# Substitutions in a minibinder against a pyridoxamine 5'-phosphate oxidase domain protein

The target is a bacterial protein containing a pyridoxamine 5'-phosphate oxidase N-terminal domain, and the design is an 80-residue minibinder.

Target sequence: MNQDSDHEKIGQEFQALRDSLKTVQLATIDSDGNPQASYAPCVWIENDCYLYLSELARHTQNLIANPAISLLLIESEEKSKNLFSRRRIMLQGEVSTIGRDSNQFVIIMAEFKGRFGDFIDVIEPLQDFHLFQINPQSGRFIRGFAQAYDLVGPGLREFKHIDMQSR

Starting binder: MSKYERIIEKIREDRKLLEDLGLSEAQRRIVLAVLEWYEGKGIPLEDAVDEIIEFIRALFIDNIDEEKIEKIRQAIEDAI

In silico complex, binder last:
Amino acid sequence: MNQDSDHEKIGQEFQALRDSLKTVQLATIDSDGNPQASYAPCVWIENDCYLYLSELARHTQNLIANPAISLLLIESEEKSKNLFSRRRIMLQGEVSTIGRDSNQFVIIMAEFKGRFGDFIDVIEPLQDFHLFQINPQSGRFIRGFAQAYDLVGPGLREFKHIDMQSR
Amino acid sequence: MSKYERIIEKIREDRKLLEDLGLSEAQRRIVLAVLEWYEGKGIPLEDAVDEIIEFIRALFIDNIDEEKIEKIRQAIEDAI
């Protein structure tokens, strides 16, 4: 098989895992510099991930003060054939805020409404909620045992197999 | 004045109730948004109280204080 065919299949698997999950697990940095684990509903528009988060949640306060974020998208334990090698995507990067007066806000919140329904109508107008875009700087995709790939290239759309070496 | 209008007006303007509830500005906005949303759906307040409270609890996230939640419930029930 040539490299283009393999990349297309890996890319399709990456997108299928991503699209199968309506929430993402998060790591943020609190005011003491400690990691904080949490999760949030998310939407994807093309390759960009968005979160709409309340100031009442600690992860939002963390992201306002320090935009560093890590995401874990991981297949459910129920669907995993090997719990030591669950299929997963790991992204590291920073958030940026999308302003309420932008056309982007309207478009993205429509995606939230389509995905999550009427609940979005309650929270969209609340000024204490923030719309974040995830800007990944690095990532990794695990397809199974010994099937680990670094995300590389423009937009982190290319996959580089991680060569397993002894010691 | 409707039952919704009574409680919404109190949450906006009644200083004694607001002091008793101890809501932050963000919490007050959430309570108002949920009440106004149910009002817009046309569900009678007395039929919506449990759902309204669960919605508010969910939106308070890391700031859940069950004593505060119970005071909010009582304030809503007083308007019925």
């Amino acid at each position: 098989m040539n490299q283009d065919s393999d990349h297309e299949k890996i890319g399709q698997e990456f997108q299928a895992l991503r699209d199968s999950l309506k929430t993402v697990q998060l790591a943020t940095i609190d005011s003491d510099g400690n990691p904080q684990a949490s999760y949030a509903p998310c939407v994807w528009i093309e390759n960009d991930c968005y979160l709409y988060l309340s100031e009442l949640a600690r992860h939002t306060q963390n992201l306002i003060a320090n935009p560093a974020i890590s995401l874990l998208l991981i297949e459910s334990e129920e669907k995993s054939k090997n719990l030591f090698s669950r299929r997963r995507i790991m992204l590291q990067g920073e958030v940026s805020t999308i302003g309420r007066d932008s056309n982007q806000f309207v478009i993205i919140m429509a995606e939230f409404k389509g995905r999550f329904g009427d609940f979005i109508d309650v929270i969209e107008p609340l000024q204490d909620f923030h719309l974040f875009q995830i800007n990944p700087q690095s990532g990794r995709f695990i397809r199974g045992f010994a099937q680990a790939y670094d995300l590389v290239g423009p937009g982190l759309r290319e996959f580089k197999h991680i060569d397993m070496q002894s010691r | 004045m409707s039952k919704y209008e009574r409680i919404i007006e109190k949450i906006r303007e009644d200083r004694k109730l607001l002091e008793d509830l101890g809501l932050s500005e963000a919490q007050r906005r959430i309570v108002l948004a949920v009440l106004e949303w149910y009002e817009g759906k046309g569900i009678p307040l007395e039929d919506a109280v449990d759902e309204i409270i669960e919605f508010i609890r969910a939106l308070f996230i890391d700031n859940i204080d069950e004593e505060k939640i119970e005071k909010i419930r009582q304030a809503i029930e007083d308007a019925i």

The target's site combines hydrophobic residues (helical Phe119, Val122 and Ile123, with Leu56, Ala57 and Leu126 in loops) and charged ones (Arg58, Asp118 and Asp128). The binder meets it with helices 3 and 4 and the loop that follows.

All structures and outcomes here are computed, and none is measured. Each variant is made from, and compared with, the best design so far, called the incumbent. Substitutions always refer to the binder.

## p.Ala33Ser and p.Phe55Arg

What happens when two hydrophobic interface residues turn polar?

Prediction: The pair is predicted to be beneficial and becomes the incumbent. In helix 3, Ala33 rests against target Leu126, whereas Ser33 hydrogen-bonds to the backbone of target Val122. In helix 4, Phe55 touches target Phe119 and Val122, and Arg55 keeps only Phe119. Binder Trp37 also reaches Phe119, binder Lys41 gains a salt bridge to target Asp118, and binder Ile30 leaves target Leu56. The new polar bonds may help, but neither substitution can be credited alone.

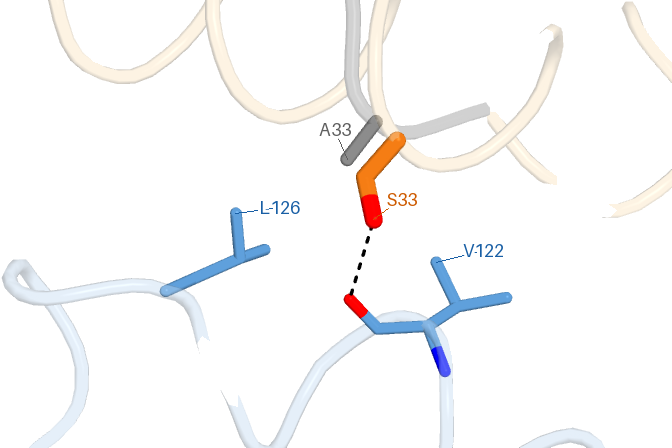
p.Ala33Ser near target Val122 and Leu126, with the old side chain gray, the new one orange and target residues blue. Throughout, dashed lines are the polar contacts of just the one model drawn; the text follows the consensus of the predictions, so the two can differ.

## p.Ala26Glu, p.Ile61Val and p.Asp62Glu

How do two longer acidic side chains and a shorter hydrophobic one fare?

Prediction: Predicted binding is greatly reduced, with no reliable placement on the target. In the incumbent, Ala26 of helix 3 sits against target Leu56 and Asp128, while loop residues Ile61 and Asp62 respectively touch target Ala57 and hydrogen-bond to the target Arg58 backbone. Glu26 might crowd the site and repel Asp128, though the loop changes could also be responsible.

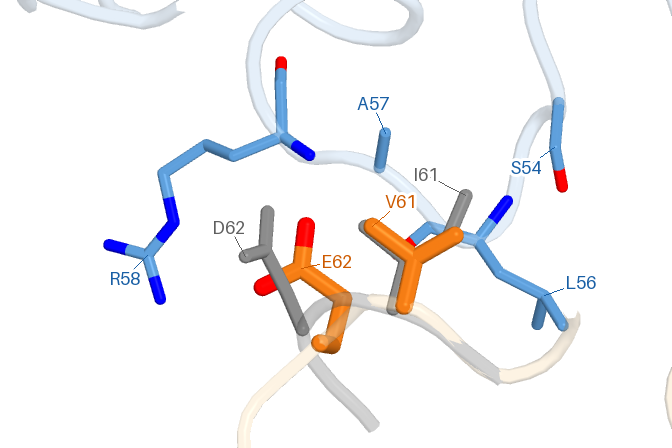
p.Asp62Glu and p.Ile61Val overlaid on the earlier design's pose, near target Leu56, Ala57 and Arg58.

## p.Ser33Lys, p.Phe60Ser and p.Asp62Leu

What follows from replacing both serine and aspartate, along with a nearby aromatic ring?

Prediction: This variant is expected to be a much weaker binder, and its docking is uncertain. Binder Ser33 and Asp62 both hydrogen-bond to target backbone in the incumbent. Lysine may be too long for the first role, and leucine has no polar side chain for the second. Phe60 in helix 4 only grazes target Leu56, but could support the binder's fold.

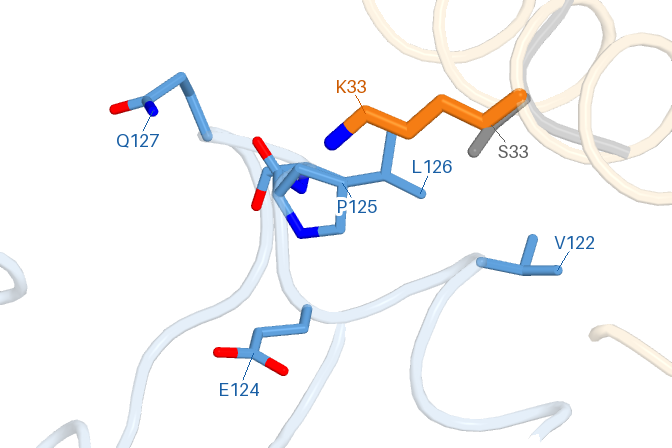
p.Ser33Lys overlaid on the earlier design's pose, near target Val122, Pro125 and Leu126.

## p.Arg55Lys and p.Asn63Gln

Do two conservative exchanges make a difference?

Prediction: They are predicted to be neutral, so the incumbent stays. Lys55 lies against target Phe119 as arginine does, and the longer Gln63 in the loop makes fuller contact with target Leu56. The salt bridge from binder Lys41 to target Asp118 disappears without a clear net cost.

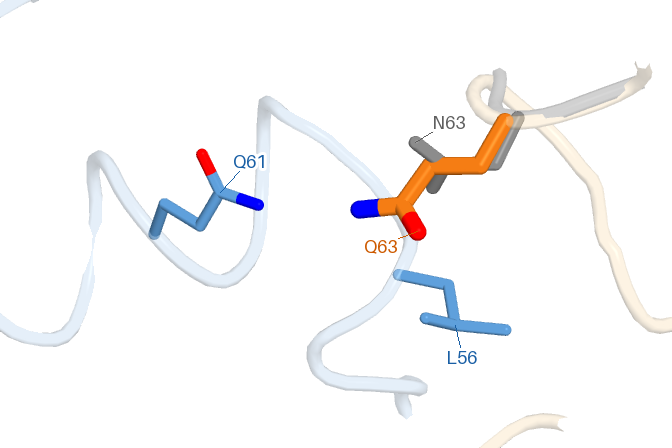
p.Asn63Gln near target Leu56 and Gln61.

## p.Arg29Glu and p.Asn63Met

What does a charge reversal in helix 3 do alongside a more hydrophobic loop?

Prediction: The combination is predicted to be deleterious and is dropped. Binder Arg29 forms a salt bridge with target Asp128, but Glu29 merely brushes target Leu126. Met63 settles against target Leu56 more fully than asparagine does. The lost charge pairing is the likelier cause, although it is not tested alone.

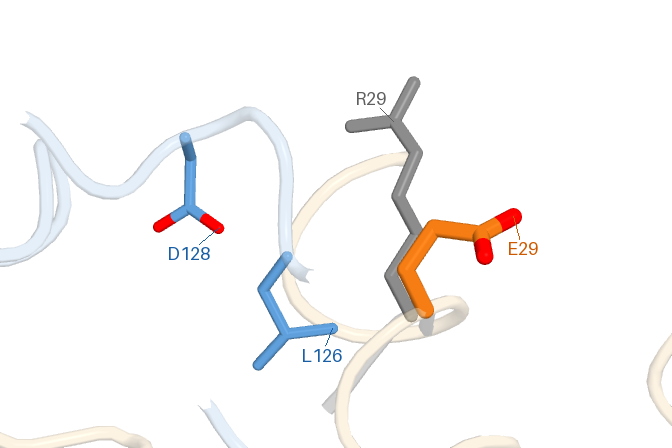
p.Arg29Glu near target Leu126 and Asp128.

## p.Arg55Lys and p.Asn63Ser

How does lysine fare with a smaller loop residue?

Prediction: Predicted binding is essentially unchanged, and the incumbent remains. Lys55 again contacts target Phe119, while Ser63, like asparagine, just grazes target Leu56. The bridge between binder Lys41 and target Asp118 is lost again, suggesting that it contributes little.

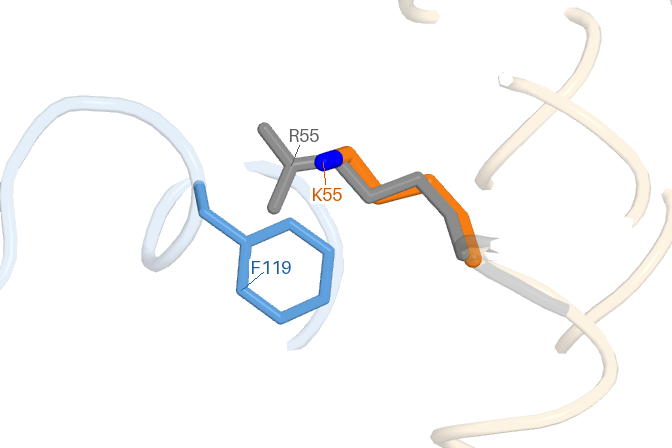
p.Arg55Lys beside target Phe119.

## p.Ser24Glu, p.Leu59Val and p.Ile61Thr

What comes of adding an acid and making two hydrophobic residues smaller?

Prediction: The variant is expected to be a weaker binder and is set aside. Loop position 24 hardly meets target Leu56 either way. In helix 4, Val59 keeps leucine's contacts with target Phe119 and Ile123 and adds Phe129. Binder Ser33 and Val34 also reach target Leu126 and Phe119, respectively.

However, Thr61 pulls back from target Ala57, binder Asp62 loses its hydrogen bond to target Arg58, and the Lys41 salt bridge goes. A loosened loop may outweigh the extra packing.

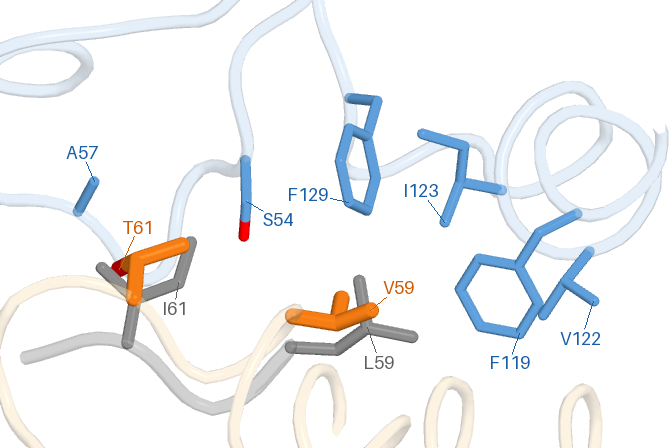
p.Leu59Val and p.Ile61Thr with target residues including Ala57, Phe119, Ile123 and Phe129.

## p.Ile61Glu

What does glutamate do in place of the loop's isoleucine?

Prediction: Predicted binding is improved, making this the new incumbent. Ile61 contacts target Ala57, while Glu61 lies along both Ala57 and Leu56. No salt bridge appears, so its unbranched carbon chain may simply fit this loop better while leaving the charge exposed to water.

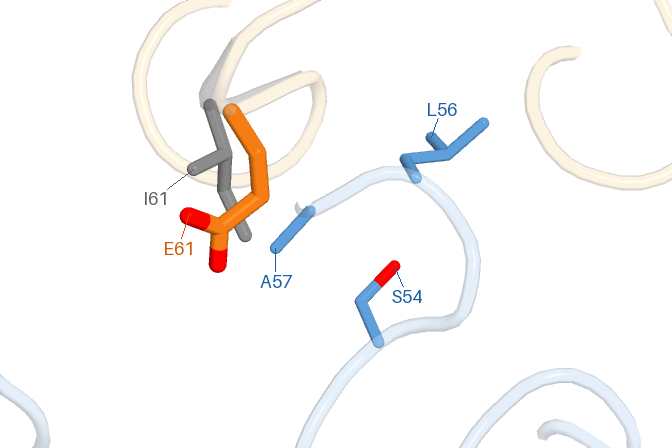
p.Ile61Glu near target Ser54, Leu56 and Ala57.

## p.Ser33Leu

How does the interface respond to leucine at position 33?

Prediction: This single substitution is predicted to be strongly deleterious, leaving no dependable binding arrangement. Binder Ser33 nestles against target Val122 and hydrogen-bonds to its backbone. Leucine lacks the hydroxyl and adds bulk. Since alanine also docks here, while the lysine-containing variant does not, crowding is the more plausible explanation.

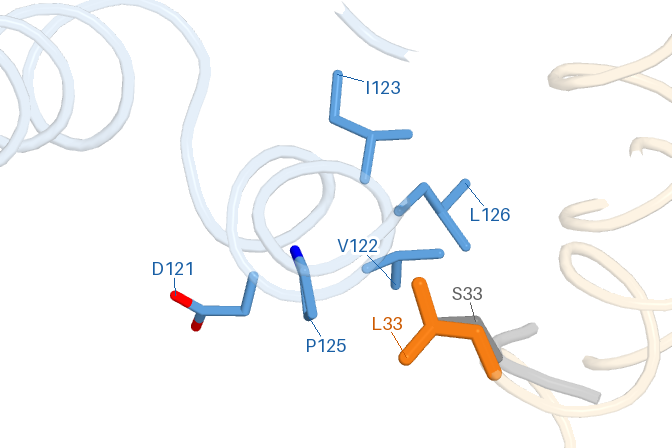
p.Ser33Leu near target Val122, Ile123, Pro125 and Leu126.

## p.Glu25Gly, p.Glu39Asp and p.Asn63Glu

What happens when two helix 3 glutamates are replaced and the loop gains one?

Prediction: Together they are predicted to be beneficial, and all are carried forward. Positions 25 and 39 make no lasting target contact before or after. Asn63, which in the incumbent hydrogen-bonds to the backbone of target Leu56, gives way to a glutamate that rests against that residue. Binder Asp62 gains a backbone-to-backbone hydrogen bond with Leu56 and contact with target Ala57. Closer seating of the loop could explain the gain, though no substitution is isolated.

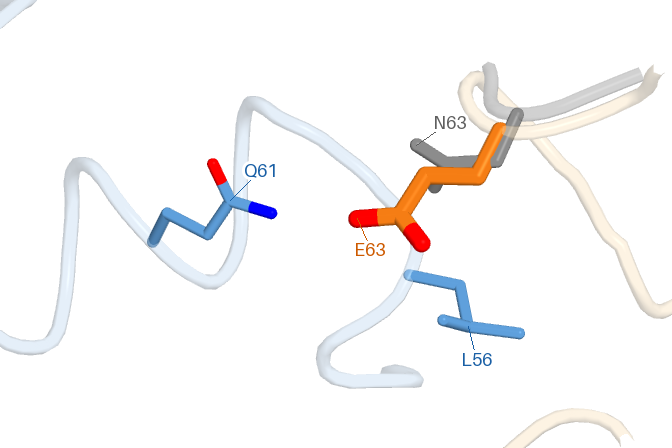
p.Asn63Glu near target Leu56 and Gln61.

## p.Ile56Val

Does trimming a carbon from this helix 4 residue matter?

Prediction: The substitution is predicted to be neutral and is not kept. Neither isoleucine nor valine at binder position 56 touches the target consistently, and their similar branched shapes probably serve the fold equally well.

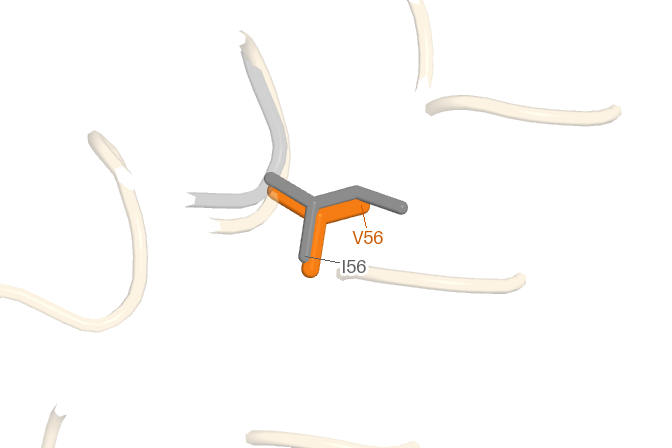
p.Ile56Val, with no target residue close enough to draw.

## p.Arg6Lys and p.Glu9Asn

What is the effect of altering helix 1?

Prediction: Predicted binding is about the same, so the incumbent stands. One substitution preserves a positive charge and the other removes a negative one, but neither position engages the target before or after.

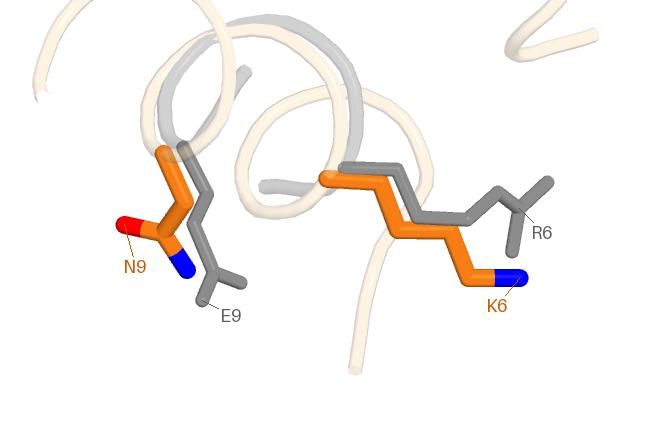
p.Arg6Lys and p.Glu9Asn, with no target residue within drawing range.

## p.Glu61Gly

What happens when position 61 has no side chain?

Prediction: A weaker binder is expected, and Glu61 stays. Glycine gives up the contacts with target Leu56 and Ala57. Neighboring binder Asp62 also loses its contact with Ala57 and its hydrogen bonds to the backbones of target Leu56 and Arg58. This suggests that the side chain at 61 helps position the loop, which glycine may leave too flexible.

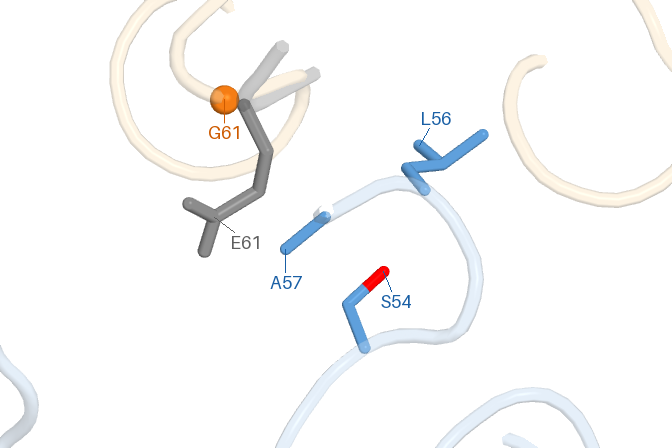
p.Glu61Gly near target Ser54, Leu56 and Ala57.

## p.Glu9Asn and p.Leu32Ile

How does the helix 1 asparagine fare with an isoleucine in helix 3?

Prediction: The pair is predicted to be neutral and is not adopted. Neither position makes sustained target contact in either form. Isoleucine also retains leucine's size and hydrophobic character.

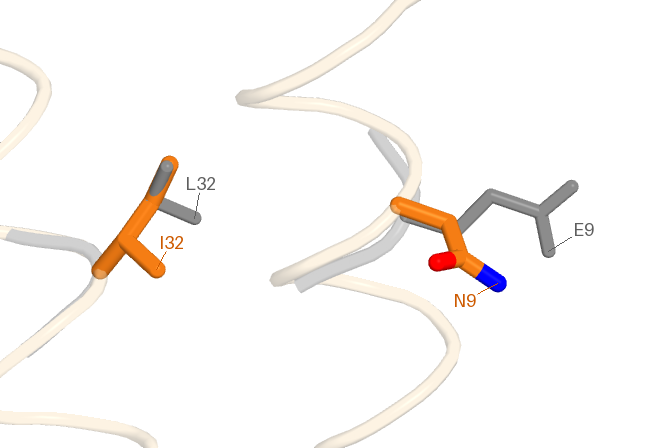
p.Glu9Asn and p.Leu32Ile, with no target residue near enough to show.

## p.Arg29Leu and p.Lys41Tyr

What follows when helix 3 gives up two positive charges?

Prediction: Predicted binding is sharply reduced, no trustworthy complex emerges, and the incumbent is retained. Leu29 cannot reproduce arginine's salt bridge to target Asp128. Lys41 now only skims target Asp118, so the arginine seems the greater loss, although tyrosine's bulk could contribute.

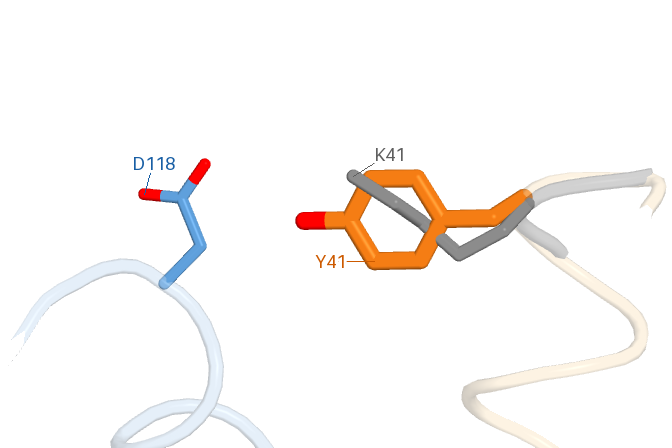
p.Lys41Tyr overlaid on the earlier design's pose, near target Asp118.

## The resulting design

The best design carries p.Glu25Gly, p.Ala33Ser, p.Glu39Asp, p.Phe55Arg, p.Ile61Glu and p.Asn63Glu. It is expected to be a much stronger binder than the starting design, and its interface is modelled with confidence.

Final binder: MSKYERIIEKIREDRKLLEDLGLSGAQRRIVLSVLEWYDGKGIPLEDAVDEIIERIRALFEDEIDEEKIEKIRQAIEDAI

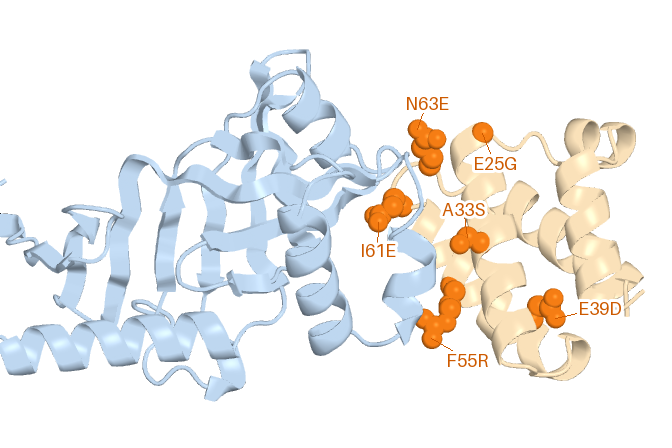
The final complex, with the target pale blue, the binder pale orange and side chains that differ from the start as orange spheres.

## What this target wants from a binder

On binder helix 3, the predictions favor a small residue at 33, such as serine bonding to the target Val122 backbone, and arginine at 29 opposite target Asp128. Ala26 fits against target Leu56 and Asp128, though its importance is not isolated.

The target's hydrophobic helical patch is covered by binder Trp37, which is never varied, and Leu59. Position 55 accepts a long basic side chain, arginine or lysine, against target Phe119.

In the binder's loop, the predictions favor glutamate at 61 along target Leu56 and Ala57, with Asp62 bonding to the backbones of target Leu56 and Arg58. Position 63 appears more tolerant, with glutamate in the best design.

The predictions argue against bulk at 33 and glycine at 61. With less certainty, because other substitutions accompany them, they also disfavor removing the positive charge at 29 or replacing Asp62.